# Changes to a minibinder against a STAS/SEC14 domain protein

The target was a STAS/SEC14 domain-containing protein from Archangiaceae, or possibly one domain of it. Its site was largely hydrophobic, formed by helices and neighboring loops and strands, with some charged and polar side chains.

Target sequence: MPAMPFCTFDDSLWPLLRLRVVGEASKPQFEEYLKVSGSYFHRGEPHVVISDLLHVGMISAELRRRQAEWTALHEGIIRRTLLGNAFVLNKAPFFRLGLNILLHLNPPSWPYVVVSDMEPALAWAVVRLEDAGLREPAERIRRHFGLRLVSRSG

Starting binder, 65 residues: MEEKYLDEEEFKEFLKAGREVIREYLKKAGGKDEVSDEEVDKFIEENEENLKYSYVQVAFLPPLR

Folding the sequences together gives this model.
């Protein structure tokens, strides 16, 4: 079987960035993921991220430490540009409990939400953009996903 | 769990930090106002492997403050 990509990025609806993490990463795959992530932050533009983690595998302690070092190095640009991160995570209780413990241990300095499906993640992301004054992009994203963001009649 | 995924010292800190989060989880799950330290300890002991798996999948996402 050809190797599946560890992480894919979809910027077609920028300033919405959607990434999807699948399985485990080799060290080169992880470094590429960090490089691409950095390129988006270095645009220097306000944006919102949806992180689809429904199929993430186990990440080695070495790569987790690498991520922590990378995040610390880029903290400034992340804080200046990231309007929020929605994590789409398996609804199994242990995944959510584990994340809640990590967020308690090391709370993010930027807005976040944990949801179990893309529709609520998209809805949350649109609100983040609206609150930041990016109403035209928010409307474009809402139209693109129309039925999924719930047309409320009545 | 293979050694490359789990750092025992990191996991100990995860569990130490997680005791109050686990207590609140158990309160909600049981519909209770109080959960004892013994109940938290029992939950951790009974679910240690599940907690390890959740850790190695989510700890990749270090939130910053």
């Amino acid at each position: 079987m050809p190797a599946m990509p560890f992480c894919t990025f979809d910027d077609s609806l920028w300033p919405l960035l959607r990434l999807r993490v699948v399985g485990e990463a080799s060290k080169p795959q992880f470094e590429e993921y960090l490089k691409v992530s950095g390129s988006y932050f270095h645009r220097g533009e306000p944006h919102v991220v949806i992180s689809d983690l429904l199929h993430v595998g186990m990440i080695s302690a070495e790569l987790r430490r690498r991520q922590a070092e990378w995040t610390a190095l880029h903290e400034g640009i992340i804080r200046r540009t990231l309007l929020g991160n929605a994590f789409v995570l398996n609804k199994a209780p242990f995944f959510r409990l584990g994340l809640n413990i990590l967020l308690h241990l090391n709370p993010p300095s930027w807005p976040y939400v944990v949801v179990s499906d893309m529709e609520p993640a998209l809805a949350w992301a649109v609100v983040r953009l609206e609150d930041a004054g990016l109403r035209e992009p928010a409307e474009r994203i809402r139209r693109h996903f129309g039925l999924r963001l719930v047309s409320r009649s009545g | 769990m293979e050694e490359k995924y789990l750092d025992e010292e990191e996991f100990k800190e995860f569990l130490k930090a997680g005791r109050e989060v686990i207590r609140e989880y158990l309160k909600k799950a049981g519909g209770k106002d109080e959960v004892s330290d013994e109940e938290v300890d029992k939950f951790i002991e009974e679910n240690e492997e599940n907690l390890k798996y959740s850790y190695v999948q989510v700890a990749f996402l270090p939130p910053l403050r």

All structures and binding effects described here were computed, and none was measured. Each round altered the baseline, meaning the best design up to that point.

## The binder's ends and first helix

Round 1 made the change L64Y, and computed binding stayed about level. The leucine, in the binder's tail, had only grazed target Thr71, Asn106 and Pro108. Tyrosine lay just as loosely against Phe87, Pro108 and Trp110, so the starting design remained the baseline.

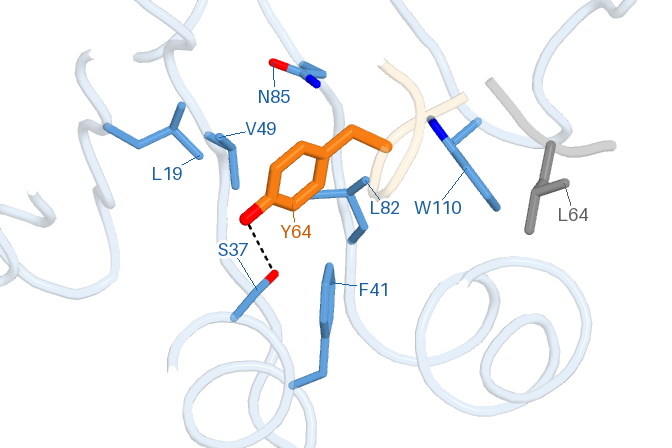
L64Y near target Asn85 and Trp110, with the old binder laid onto the new pose (old side chain gray, new one orange, target residues blue). Only one of the repeated predictions is pictured each time, with dashes for its possible hydrogen bonds; only those that persist from model to model count as bonds in the text.

In round 2, L6Y+F14W was predicted to impair binding severely. Binder Phe14 had packed against target Gly98, Ile101 and Leu102, and tryptophan lost Leu102, while loop residue Tyr6 found no stable partner. Binder Tyr55 and Val58 also left Leu102, and Asp7 lost its salt bridge to target Arg65. The larger ring may have fitted poorly, although neither change was tested alone.

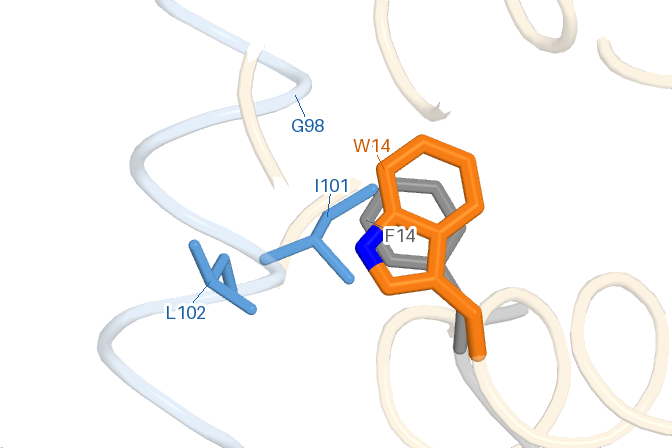
F14W beside target Gly98, Ile101 and Leu102.

With F14V+S54V in round 3, the modelled interaction got weaker. Binder Val14 reached only target Leu105, giving up the phenylalanine's partners. In the second helix, Val54 packed on target Phe94 and Phe95 but lacked the hydroxyl with which serine had bonded to the Phe94 backbone. Either loss could have been responsible, and both changes were dropped.

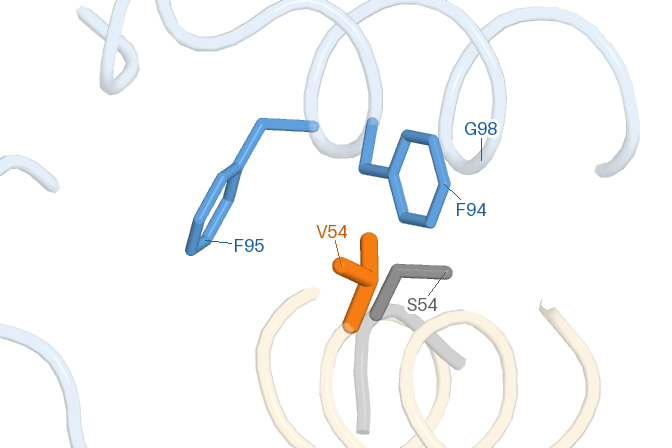
S54V with target Phe94, Phe95 and Gly98.

Round 4 combined Y25Q+R65L, with little effect on predicted binding. Glutamine in the first helix kept the tyrosine's contact with target Leu97. At the binder's last position, arginine had skimmed target Asn106, whereas leucine packed on Phe87 and made a backbone hydrogen bond to Trp110. These additions brought no net gain, and the baseline stood.

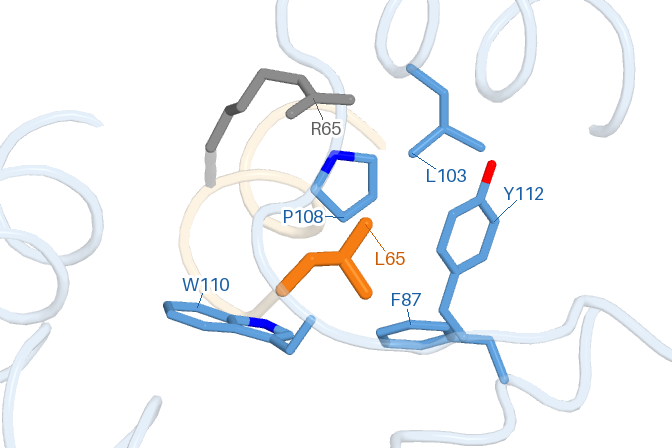
R65L near target Phe87, Pro108 and Trp110, with the old binder laid onto the new pose.

## The second helix and the tail

N50D, in round 5, left the modelled interaction essentially unchanged and was not kept. Aspartate rested against target Phe94 as the similarly shaped asparagine had, suggesting that this helix position tolerated a charge.

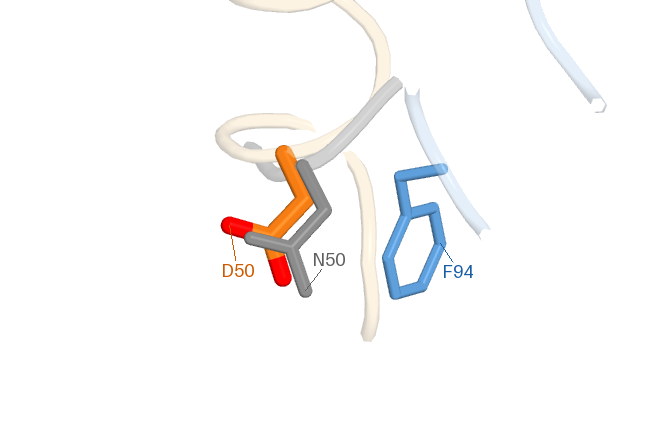
N50D next to target Phe94.

Round 6 tried L64F, and computed binding hardly moved. Phenylalanine only brushed target Ala68 and Thr71. Like tyrosine, it apparently found no snug place for its ring, so leucine stayed.

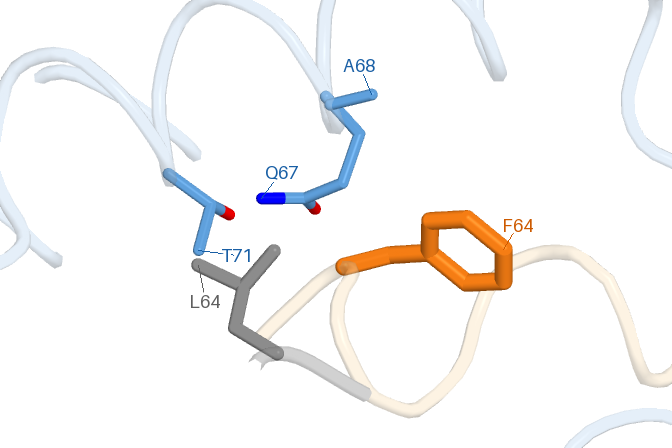
L64F near target Gln67, Ala68 and Thr71, with the old binder laid onto the new pose.

The L51P variant of round 7 was expected to be a much weaker binder. Leu51 had packed on target Phe94, and with proline the complex could not be placed reliably. Proline lacks the backbone hydrogen-bond donor that a helix needs, so it probably distorted the binder.

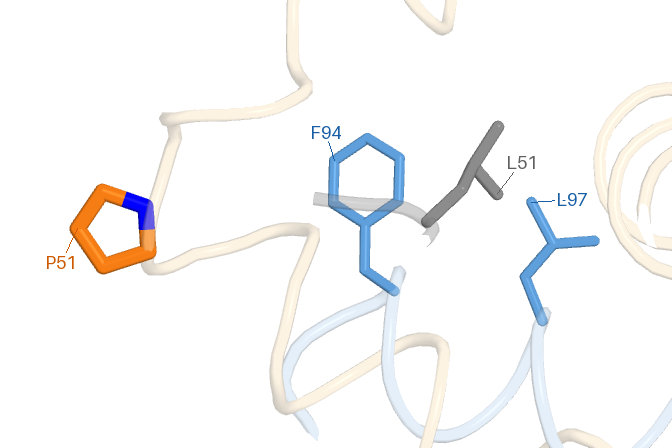
L51P near target Phe94 and Leu97, with the variant laid onto the earlier design's pose.

In round 8, P63N made no clear difference to predicted binding. The tail proline had lightly touched target Pro108. Asparagine lay against Gln67, Ala68 and Thr71, with backbone hydrogen bonds to Gln67 and Thr71. Such bonds may only have replaced bonds to water, and the change was set aside.

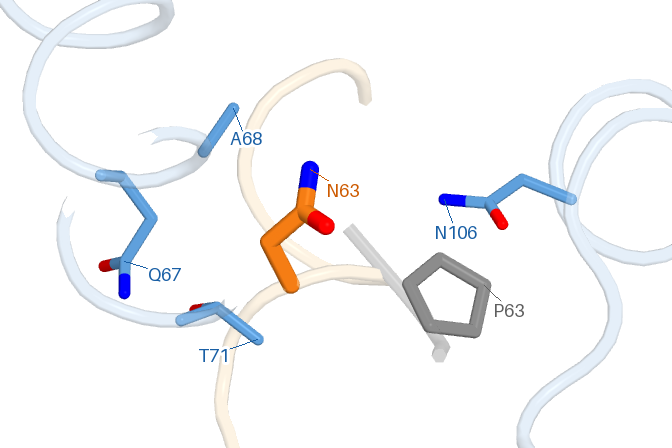
P63N among target Gln67, Ala68 and Thr71, with the old binder laid onto the new pose.

Round 9 introduced P62F, and the modelled interaction got stronger. Proline, at the end of the second helix, had rested on target Gln67. Phenylalanine instead reached into a hydrophobic pocket formed by target Phe87, Leu99, Leu102, Leu103 and Pro108. Burial of the ring plausibly explained the gain, and this variant became the baseline.

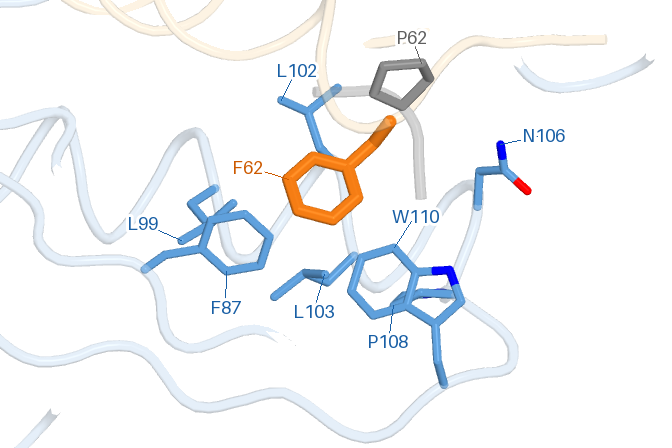
P62F among target Phe87, Leu99, Leu102, Leu103 and Pro108.

Computed binding went down sharply with Y55D in round 10. Binder Tyr55 had packed on target Leu102, and the aspartate variant had no dependable pose. That contact had vanished harmlessly in round 1, so a charge in hydrophobic surroundings or a destabilized second helix seemed a likelier cause.

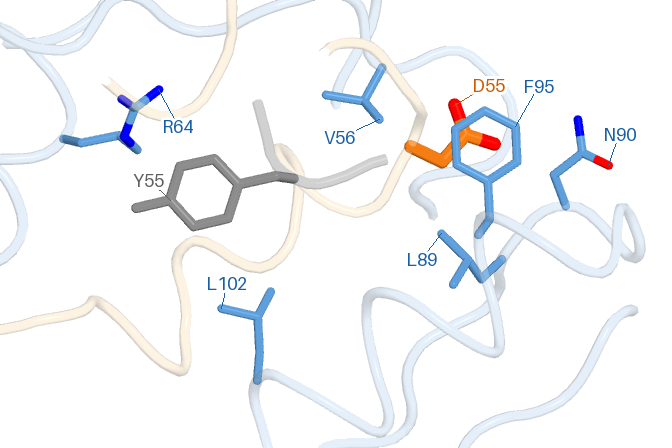
Y55D near target Arg64, Phe95 and Leu102, with the variant laid onto the earlier design's pose.

## Contacts along the target's Met58 to Ala61 stretch

K4Q, in round 11, was predicted to leave binding much as it was, and was not adopted. This binder loop residue bonded to target Ala61 backbone to backbone, which glutamine did as readily as lysine.

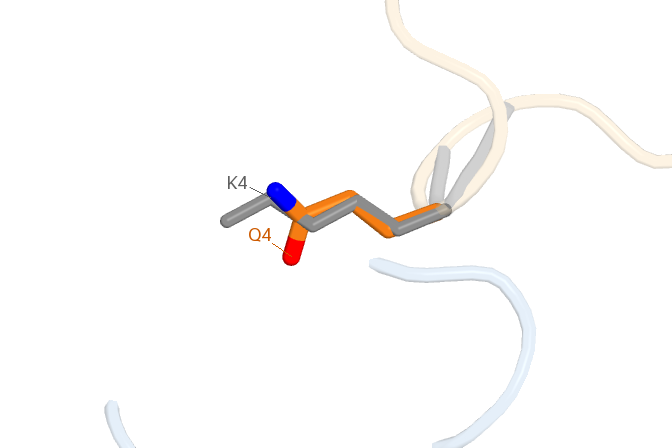
K4Q, with no target residue close enough to be drawn.

Round 12 tested V56Q, which was predicted to impair binding greatly. Like valine, the binder's glutamine packed on target Met58 and kept a backbone hydrogen bond with Ile59, so the contacts did not explain the loss. A longer, polar side chain may have suited this spot poorly.

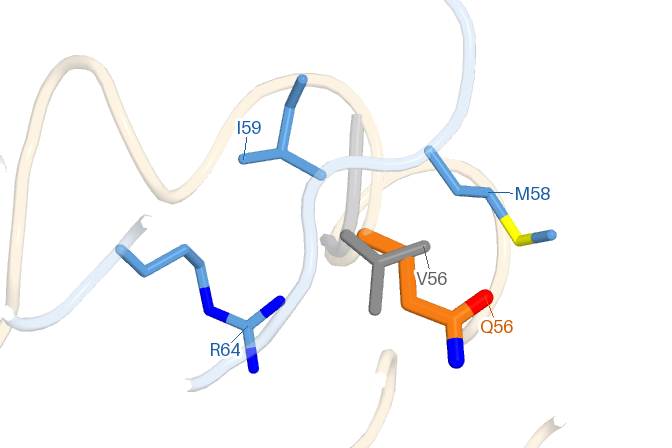
V56Q beside target Met58, Ile59 and Arg64.

## Along the target's Phe94 to His104 face

After V21W in round 13, computed binding went down. Valine in the first helix had fitted against target Asn100, Ile101 and His104. Tryptophan kept these and added Leu97, but binder Phe62 lost Leu102, hinting that the extra bulk disturbed packing elsewhere.

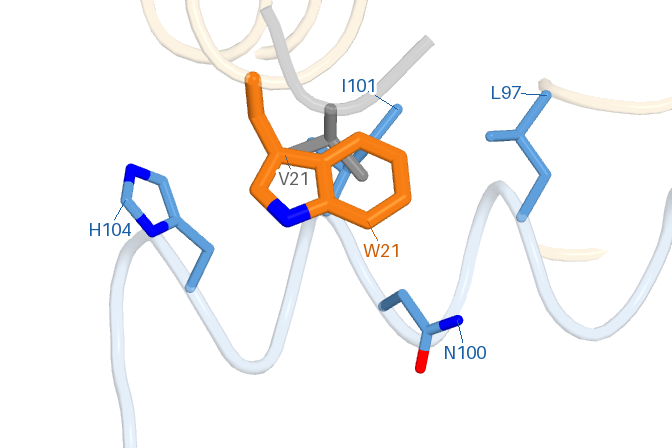
W21 from the V21W change, with target Leu97, Asn100, Ile101 and His104.

The N47H variant of round 14 was expected to bind about as well as the baseline, which it did not replace. Histidine in the second helix met target Phe94 just as asparagine had, with no new partner.

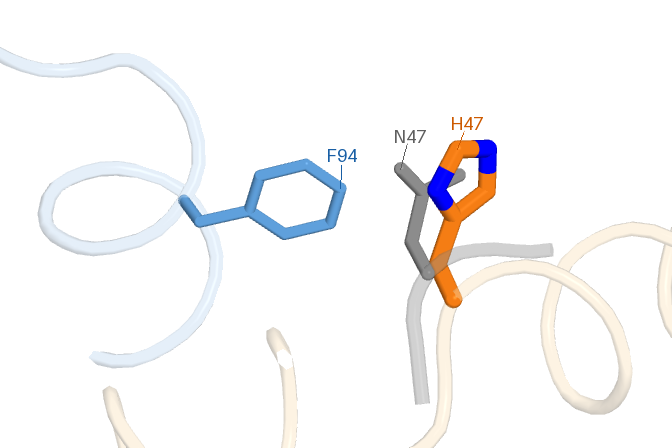
N47H next to target Phe94.

In round 15, F43R made the modelled interaction weaker. Binder Phe43 had covered target Phe94 and Leu97, whereas arginine scarcely reached Phe94. Binder Asn50 also lost its packing on Phe94, and Ser54 its hydrogen bond there. A flexible, charged side chain was probably a poor cover for this nonpolar patch.

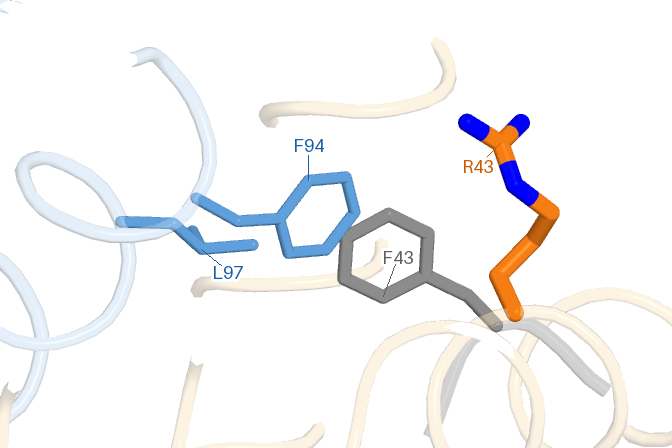
F43R near target Phe94 and Leu97.

## The tail and the region around target Arg64

Round 16 made the change P63G, which was predicted to improve binding. Proline had packed on target Ala68 and made a backbone hydrogen bond to Asn106, while glycine merely grazed Gln67 and Thr71. Elsewhere, binder Tyr25 gained target Phe94, and Glu10 moved its salt bridge from target Arg64 to Arg65. The local contacts did not explain the gain, though glycine's flexibility may have eased the fit of neighboring Phe62. The change was carried forward.

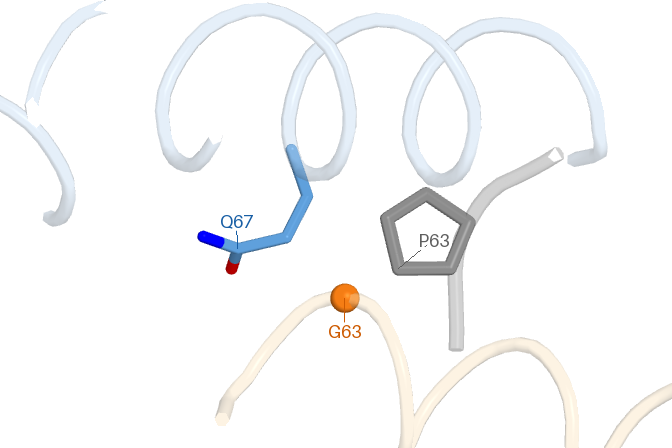
P63G near target Gln67, with the old binder laid onto the new pose.

With Y55P+R65E in round 17, computed binding fell steeply, and no credible pose emerged. In the baseline, binder Tyr55 only brushed target Arg64, and the binder's own Arg65 had no lasting contact. Proline within the second helix was the likelier cause, but the charge reversal could not be excluded.

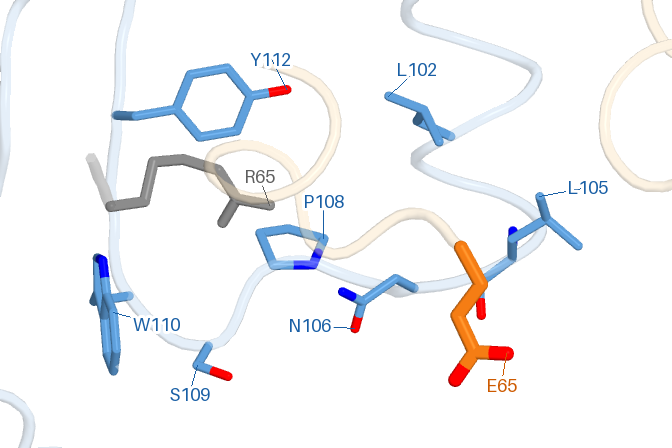
R65E near target Asn106, Pro108 and Trp110, with the variant laid onto the earlier design's pose.

In round 18, L6V+A59T gave a design expected to be a stronger binder, and both changes were kept. Alanine in the second helix had barely reached target Arg64 and Leu102, whereas the threonine hydroxyl formed a hydrogen bond to Arg64. Val6 stayed peripheral, near target Ala61 and Arg64. Binder Phe14 gained target Leu105, and Phe62 gained Trp110. The new hydrogen bond was a plausible source of the gain, but the two changes were not separated.

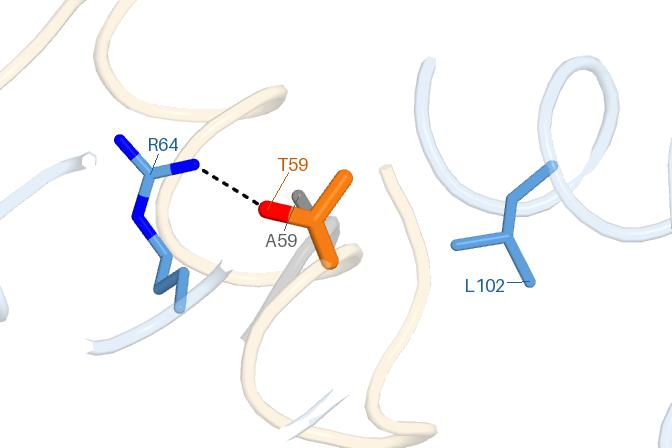
A59T with target Arg64 and Leu102.

## The complex as a whole

The best design carried L6V+A59T+P62F+P63G. It was predicted to bind far more strongly than the starting design, with a confidently modelled interface.

Final binder: MEEKYVDEEEFKEFLKAGREVIREYLKKAGGKDEVSDEEVDKFIEENEENLKYSYVQVTFLFGLR

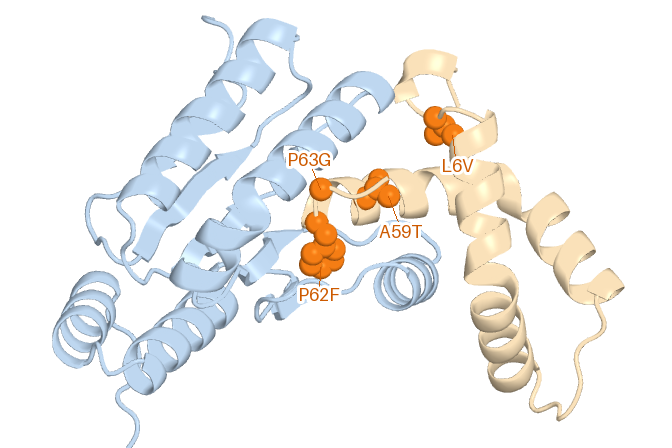
The whole final complex, with the target pale blue, the binder pale orange and the side chains that differ from the start as orange spheres.

## What the target wants from a binder

The predictions favored well-fitted hydrophobic side chains along the target face from Phe94 to Leu105. Binder Phe43 and Leu51 covered target Phe94, Phe14 and the compact Val21 lay against Ile101, and Val58 met Phe95 and Leu102. An aromatic ring at binder position 62 filled the pocket by target Phe87, Leu99 and Trp110, with glycine favored directly after it. Valine was preferred to glutamine at binder position 56, against target Met58, and tyrosine to aspartate at 55.

Polar contacts complemented this packing. Binder Ser54 bonded to the target's Phe94 backbone, Thr59 to target Arg64, and the acidic Asp7 and Glu10 to target Arg65, although their separate contributions were not established. Binder positions 4, 47, 50 and 64 tolerated the substitutions tried without predicted benefit.

The predictions argued against proline within the second helix, charge at binder positions 43 and 55, and tryptophan at 21. Both replacements for Phe14 also fared poorly, though each came with another change. Added contacts, especially from the tail, did not by themselves make for stronger computed binding.